The target is a Mu-like prophage FluMu N-terminal domain-containing protein from Bacteroidales, and the sequence shown may be just one domain of it.

Target sequence: MKLVVLKPFRDKNDHQTIYKSGDLLTTNDLSRVNDLVKRGMCEITSVDDGNDEKADEKKPETISFQQKEYGLDEVKAALEEIGNPAAKNAGVKGVSKKLDELTEEQAASLSEILNKEV

The binder is a nanobody, numbered sequentially along its chain rather than by an antibody scheme.

Starting design: QVQLVESGGGLVQPGGSLRLSCVASGFDVYDYSMNWFRQAPGKEREFVAGVIRGSGRTYYADSVKGRFTVSRDDAKNTVYLQMNSLKPEDTGVYYCKRYDRYTPEDLWGQGTQVTVSS

Modelled complex:
């Protein structure tokens, strides 16, 4: 069974593995599938077939910060991590405006979070 | 099981100091960004201060900058909030929070009451 990731989450068994929005997850664990779908983390895309190509074309929006490109959801998560969340429904324009309003300290903290790998 | 336990709250006069502790169990505080929030009666929880996972860079809400200091002691698996020059408007329940953007639910402590009054 194949799922598309709707919201970023960390693999339960391998904390170094992070699924991002648009990623494909293949599993036969129906209990895990039900949990992920019930929680809105994933959506079922196919049952027991190899048709993955179209799911790979789902790419998240990007936003520029300090001359680097980041995923919109990645930036929104990083803002939440430093206690300065954007509005839940904010898009690229709304988040860009919030980024322009950050203090130097907030911007430095956000930059560190966005450039951290794990 | 994972948990956070806050302590160190109490009654203090304006201009006084308190040191809050947040002891973590079941995970290493080094691996997660750790935040302090507070909630006054009838208000929403608000961000106070935090420490970034790994590096330990600190960040503060404007209302507490220069008066409060957050720190992390990895050996004791504990996060501290040193509160100086306390004001009546600092009154509230102070919560420790573990941030993990890849887990749907945040981990919160039970809170510790801080009251600043004559």
């Amino acid at each position: 069974m194949k799922l598309v990731v709707l919201k970023p989450f960390r693999d339960k068994n391998d904390h170094q593995t992070i699924y991002k929005s648009g990623d494909l997850l293949t599993t036969n664990d129906l209990s895990r599938v039900n949990d992920l779908v019930k929680r809105g983390m994933c959506e079922i895309t196919s049952v027991d077939d190899g048709n993955d190509e179209k799911a790979d074309e789902k790419k998240p929006e990007t936003i520029s910060f300090q001359q680097k490109e980041y995923g919109l959801d990645e930036v929104k998560a990083a803002l939440e991590e430093i206690g300065n969340p954007a509005a839940k429904n904010a898009g690229v324009k709304g988040v860009s405006k919030k980024l322009d309003e950050l203090t130097e300290e907030q911007a430095a903290s956000l930059s560190e979070i966005l450039n951290k790998e794990v | 099981q994972v948990q956070l336990v806050e302590s160190g709250g109490g009654l203090v006069q304006p201009g006084g100091s308190l040191r809050l502790s947040c002891v973590a169990s079941g995970f290493d505080v080094y691996d997660y960004s750790m935040n302090w929030f507070r909630q006054a009666p009838g208000k929403e929880r608000e961000f106070v201060a935090g420490v970034i996972r790994g590096s330990g860079r600190t960040y503060y809400a404007d209302s507490v900058k220069g008066r409060f200091t957050v720190s992390r002691d990895d050996a004791k698996n504990t996060v501290y909030l040193q509160m100086n020059s306390l004001k009546p408007e600092d009154t509230g329940v102070y919560y420790c929070k573990r941030y993990d953007r890849y887990t749907p639910e945040d981990l919160w402590g039970q809170g510790t009451q801080v009251t600043v009054s004559s």

The site is largely helical and includes the target's Ala77, Glu80, Glu81, Ser109, Glu112 and Ile113. All structures and binding outcomes here are computed predictions, not measurements.

## Tyr99Asp

What happens when the binder's CDR3 carries Tyr99Asp?

Prediction: The variant ranks lower than the starting design and has no reliable pose. Tyr99 hydrogen-bonds to the backbone of the target's Ala77 and rests against Glu80 and Glu81. Aspartate probably cannot reach as far, and it brings negative charge to an acidic surface.

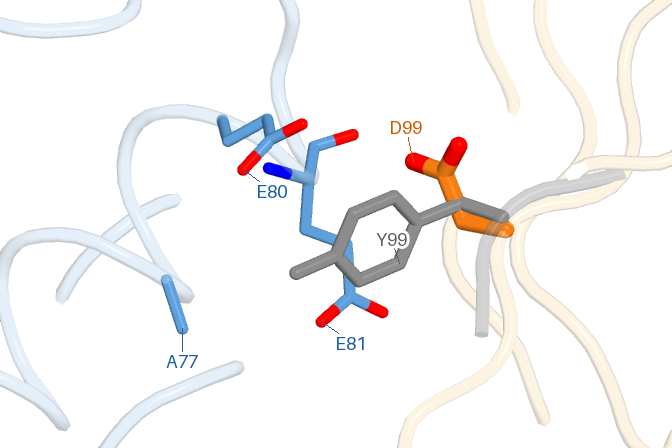
Tyr99Asp laid onto the earlier pose near Ala77, Glu80 and Glu81, with the old side chain gray, the new one orange and target residues blue. Each close-up shows one of several predicted models, with close polar atoms joined by dashes; the description keeps to bonds found in a majority of the models.

## Pro104Leu

How does Pro104Leu, also in CDR3, fare?

Prediction: It is harmless but brings no gain. Proline touches the target's Arg39, whereas leucine meets Pro8, Arg10 and Ile18. The binder's Tyr102 meanwhile loses Phe9 and Ile18, so the changes in packing may cancel.

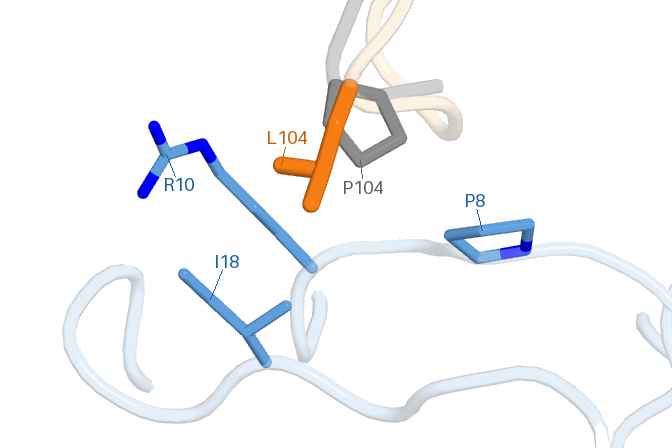
Pro104Leu with target Pro8, Arg10 and Ile18, the old binder laid onto the new pose.

## Tyr99Phe and Arg101Gly

What comes of combining Tyr99Phe and Arg101Gly in CDR3?

Prediction: The pair is harmful, leaving the pose uncertain. Phenylalanine keeps the ring but lacks a hydroxyl to bond with the target's Ala77, and glycine removes a side chain that lies against that same alanine. Either loss could be responsible.

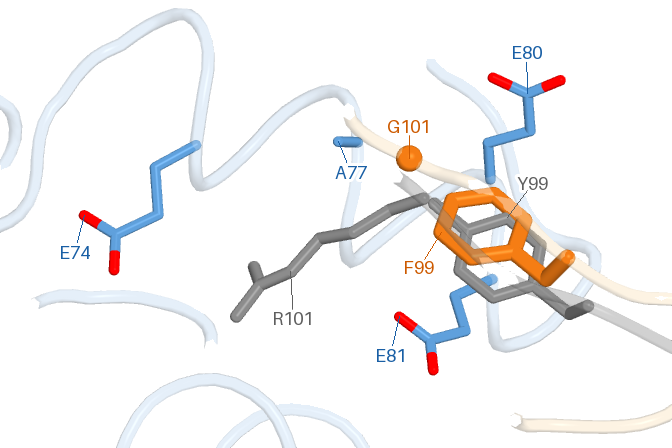
Tyr99Phe and Arg101Gly with target Glu74, Ala77, Glu80 and Glu81.

## Arg53Lys and Arg101Ser

What if Arg53Lys in CDR2 accompanies Arg101Ser?

Prediction: The complex is destabilized, and no dependable pose emerges. Arg53 forms a salt bridge with the target's Glu81 and also contacts Lys116. Lysine keeps the charge with a different geometry, but the binder's Arg101, which touches Ala77, is shortened too, so the cause is unresolved.

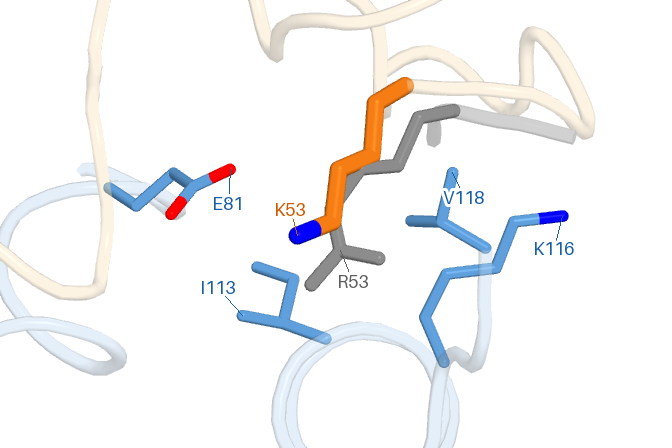
Arg53Lys with target Glu81, Ile113, Lys116 and Val118.

## Tyr99Ile and Tyr102Arg

How does CDR3 respond to Tyr99Ile with Tyr102Arg?

Prediction: This variant ranks lower and cannot be placed with confidence. Isoleucine lacks the ring and hydroxyl that Tyr99 presents to the target. Tyr102 lies against the target's Pro8, Phe9, Arg10 and Ile18, where an arginine might meet like charge. The two effects cannot be separated.

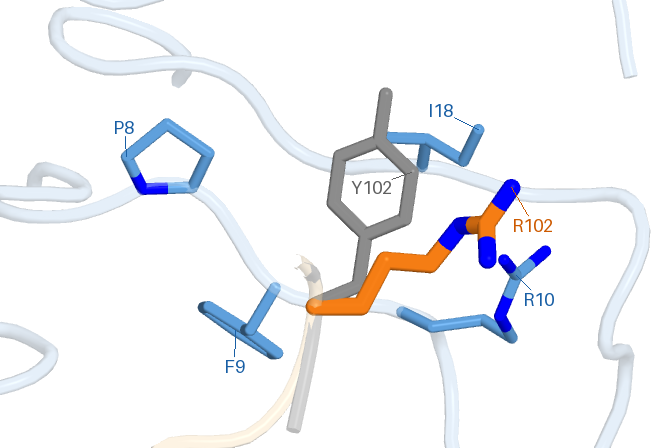
Tyr102Arg laid onto the earlier pose near target Pro8, Phe9, Arg10 and Ile18.

## Arg53Ser

What does Arg53Ser do on its own?

Prediction: It destabilizes the complex, and the pose becomes doubtful. Serine is short and neutral, so the likely cost is the salt bridge to the target's Glu81.

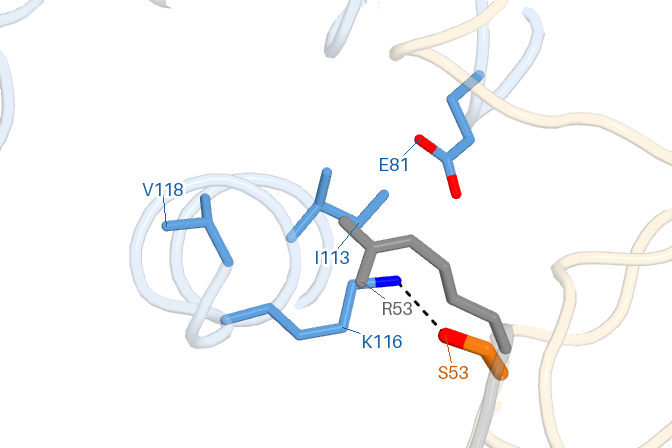
Arg53Ser with target Glu81, Ile113, Lys116 and Val118.

## Pro104Arg

What is the effect of Pro104Arg?

Prediction: The variant ranks far higher and becomes the running best. In place of proline's contact with the target's Arg39, arginine forms salt bridges with Asp73 and Glu80 and lies against Ala77. The binder's Tyr99 gains a hydrogen bond to Glu80, and its Asp106 no longer sits near that like charge, although its Asn35 loses a bond to the Glu81 backbone. Since leucine gives no gain here, charge pairing is the likely benefit.

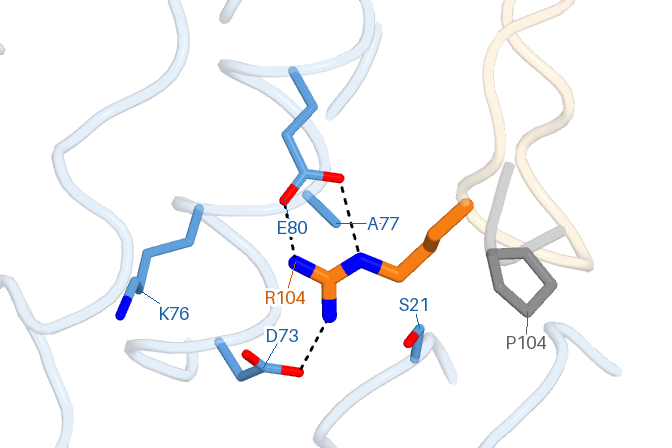
Pro104Arg with target Ser21, Asp73, Lys76, Ala77 and Glu80, the old binder laid onto the new pose.

## Ser55His

With Arg104 in place, what does Ser55His do in CDR2?

Prediction: The ranking hardly moves, and the running best stands. Serine hydrogen-bonds to the target's Glu112, while histidine makes no lasting contact, which suggests that this bond contributes little.

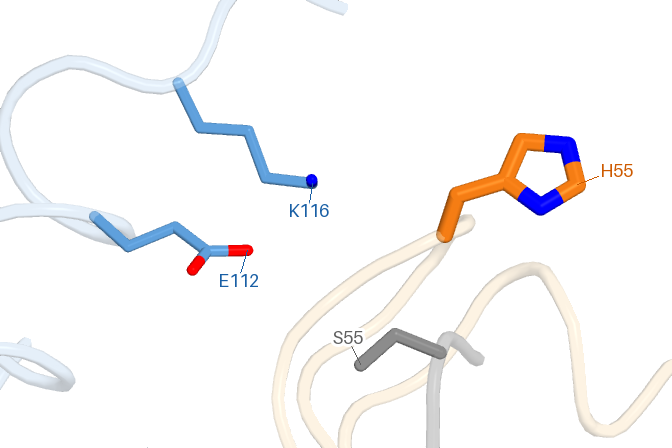
Ser55His with target Glu112 and Lys116.

## Arg53His

How does Arg53His compare with the running best?

Prediction: It is very harmful. Histidine still touches the target's Lys116 and hydrogen-bonds to both it and Glu81, but the salt bridge is gone. A mostly neutral ring seems a poor substitute for arginine's charged tip.

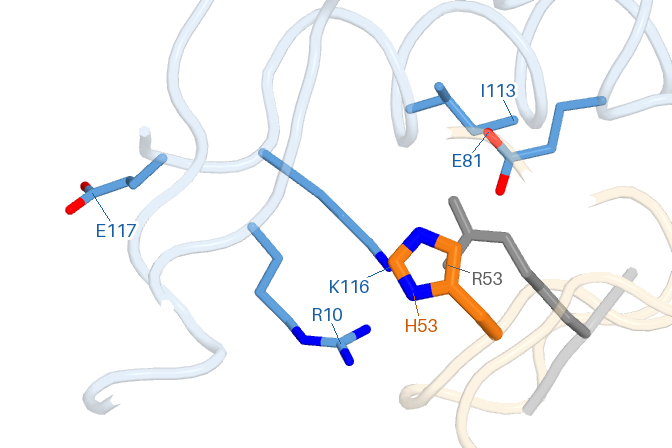
Arg53His with target Arg10, Glu81, Ile113, Lys116 and Glu117.

## Asn35Asp

What follows from Asn35Asp in CDR1?

Prediction: The complex is strongly destabilized. Asparagine only grazes the target's Glu81, Ile82 and Gly83, and aspartate likewise brushes Glu81 and Gly83. The binder's Phe47 loses its contact with Gly83, but such small shifts hardly explain the drop. Negative charge beside Glu81 is a plausible cause.

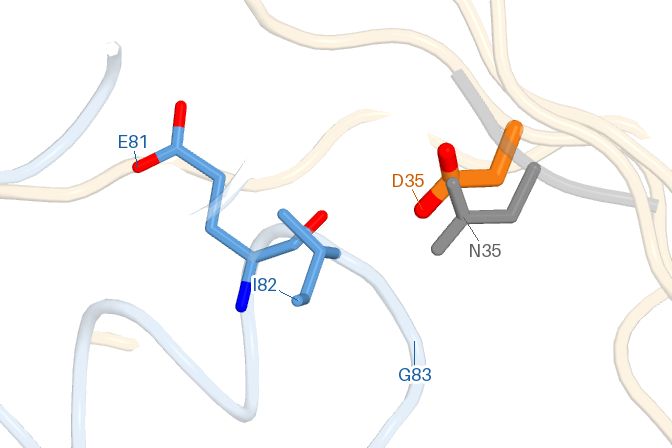
Asn35Asp with target Glu81, Ile82 and Gly83.

## Arg53Gln

Where does Arg53Gln rank?

Prediction: It ranks far lower, with no trustworthy pose. Glutamine is fairly long and polar but cannot form a salt bridge with the target's Glu81. Like serine and histidine, it points to a need for arginine's charge and reach.

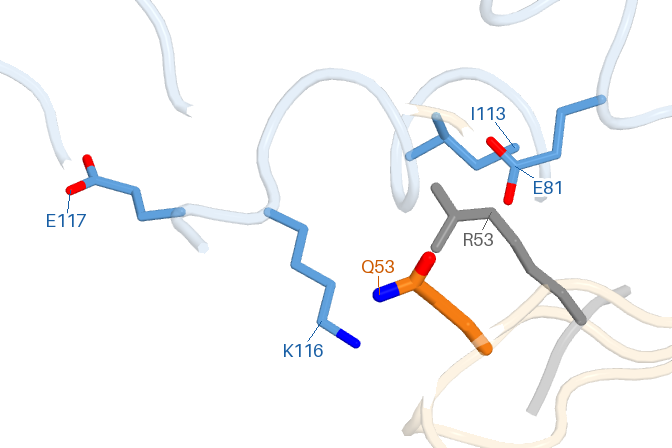
Arg53Gln with target Glu81, Ile113, Lys116 and Glu117.

## Ile52Leu and Arg57Lys

What do Ile52Leu and Arg57Lys do together in CDR2?

Prediction: They are helpful, and both enter the running best. Leucine keeps isoleucine's contacts with the target's Ser109, Glu112 and Ile113. Lysine preserves the salt bridge to Glu112 and the contact with Ser109, and adds Ala108. The binder's Asn35 regains its bond to the Glu81 backbone and its Tyr59 reaches Gln106, while its Arg53 loses packing against Lys116. The fit may be closer, but neither mutation can be credited alone.

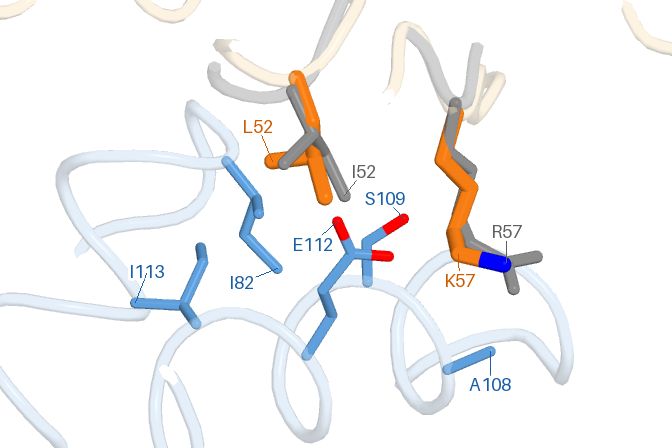
Ile52Leu and Arg57Lys with target Ile82, Ala108, Ser109, Glu112 and Ile113.

## Ser55Lys

What changes when Ser55Lys is added?

Prediction: The complex is stabilized, making this variant the running best. Serine's bond to the target's Glu112 gives way to a hydrogen bond with the Glu117 backbone and contact with Val118. The binder's Lys57 also takes over from Leu52 in packing against Glu112. Lysine's length probably lets it reach the end of the target chain, which histidine does not engage.

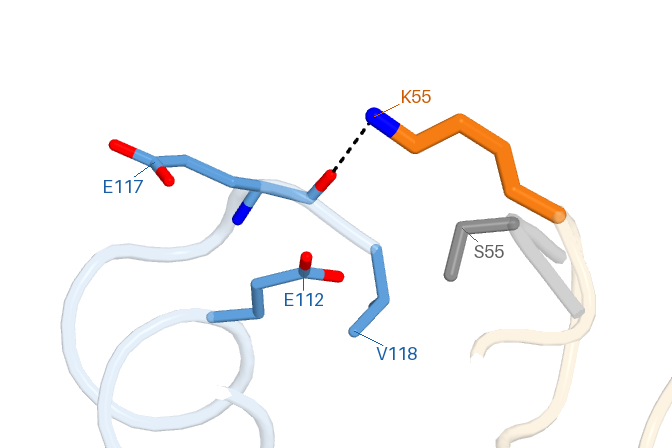
Ser55Lys with target Glu112, Glu117 and Val118.

## Ser33Phe and Arg104Ile

How does Ser33Phe in CDR1 fare alongside Arg104Ile?

Prediction: The variant falls far below the running best and lacks a convincing pose. Phenylalanine puts a bulky ring where serine hydrogen-bonds to the target's Glu81, and isoleucine cannot make the salt bridges to Asp73 and Glu80. The latter fits the earlier results at position 104, though both mutations may contribute.

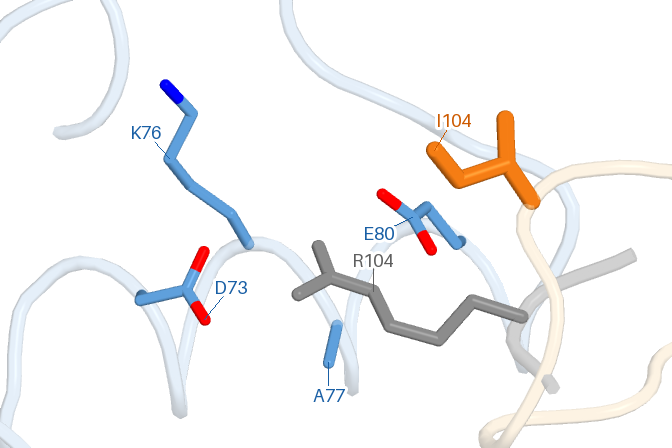
Arg104Ile laid onto the earlier pose near target Asp73, Lys76, Ala77 and Glu80.

## Lys97Arg and Tyr99Lys

What results from Lys97Arg with Tyr99Lys in CDR3?

Prediction: The combination is very harmful, and its pose is unreliable. Lys97 only skims the target's Glu80 and Gly83, whereas Tyr99 hydrogen-bonds to Ala77 and Glu80 and rests on both Glu80 and Glu81. Extra positive charge may not make up for the lost ring and hydroxyl, although the bulkier Arg97 could share the blame.

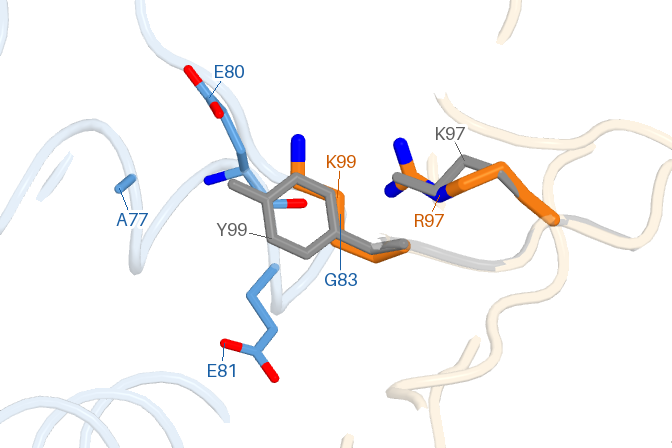
Tyr99Lys and Lys97Arg laid onto the earlier pose near target Ala77, Glu80, Glu81 and Gly83.

## Tyr102Leu

What difference does Tyr102Leu make?

Prediction: It is harmless, and the running best is unchanged. Tyr102 touches the target in the starting design, but in the running best it has no persistent contact, and neither does leucine. There appears to be little here to lose.

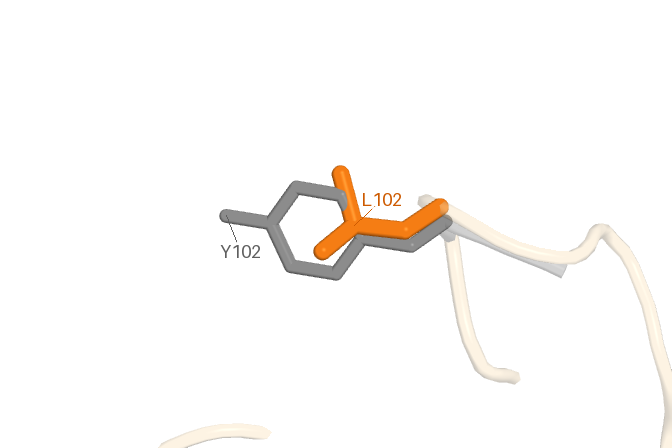
Tyr102Leu, with no target residue close enough to be drawn.

## What the target wants

The best design overall carries Ile52Leu, Ser55Lys, Arg57Lys and Pro104Arg. It ranks far higher than the start, and its interface is predicted with confidence.

Final design: QVQLVESGGGLVQPGGSLRLSCVASGFDVYDYSMNWFRQAPGKEREFVAGVLRGKGKTYYADSVKGRFTVSRDDAKNTVYLQMNSLKPEDTGVYYCKRYDRYTREDLWGQGTQVTVSS

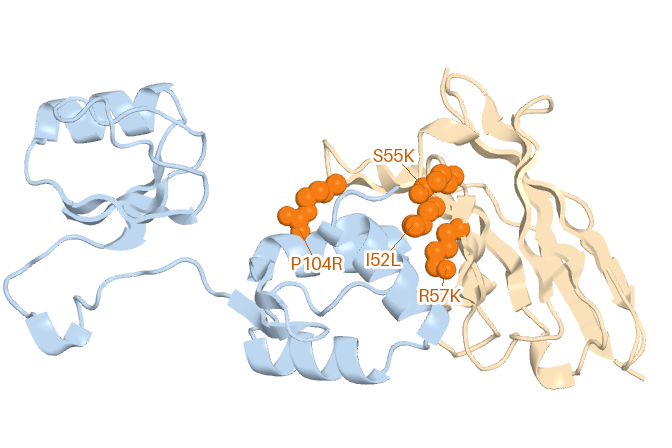
The final complex, with the target pale blue, the binder pale orange and the side chains that differ from the start as orange spheres.

The predictions favor long, positive side chains placed to meet the target's acids, above all the binder's Arg104 against Asp73 and Glu80, and its Arg53 against Glu81. They also favor Tyr99, whose ring and hydroxyl suit Ala77, Glu80 and Glu81. Every variant that replaces it ranks lower, though only aspartate is tried alone.

In CDR2, the favored arrangement has an aliphatic Leu52 on the target's Ser109 and Ile113, Lys57 along Ala108, Ser109 and Glu112, and Lys55 reaching Glu117 and Val118. Supporting contacts come from the binder's small, polar Ser33 at Glu81, its framework aromatics at Gly83 and Ile82, and its Lys65 paired with Glu105. Position 102 tolerates leucine once it is off the interface.

The predictions argue against acidic residues at binder positions 35 and 99, and against giving up either key arginine, even for a side chain that can still hydrogen-bond.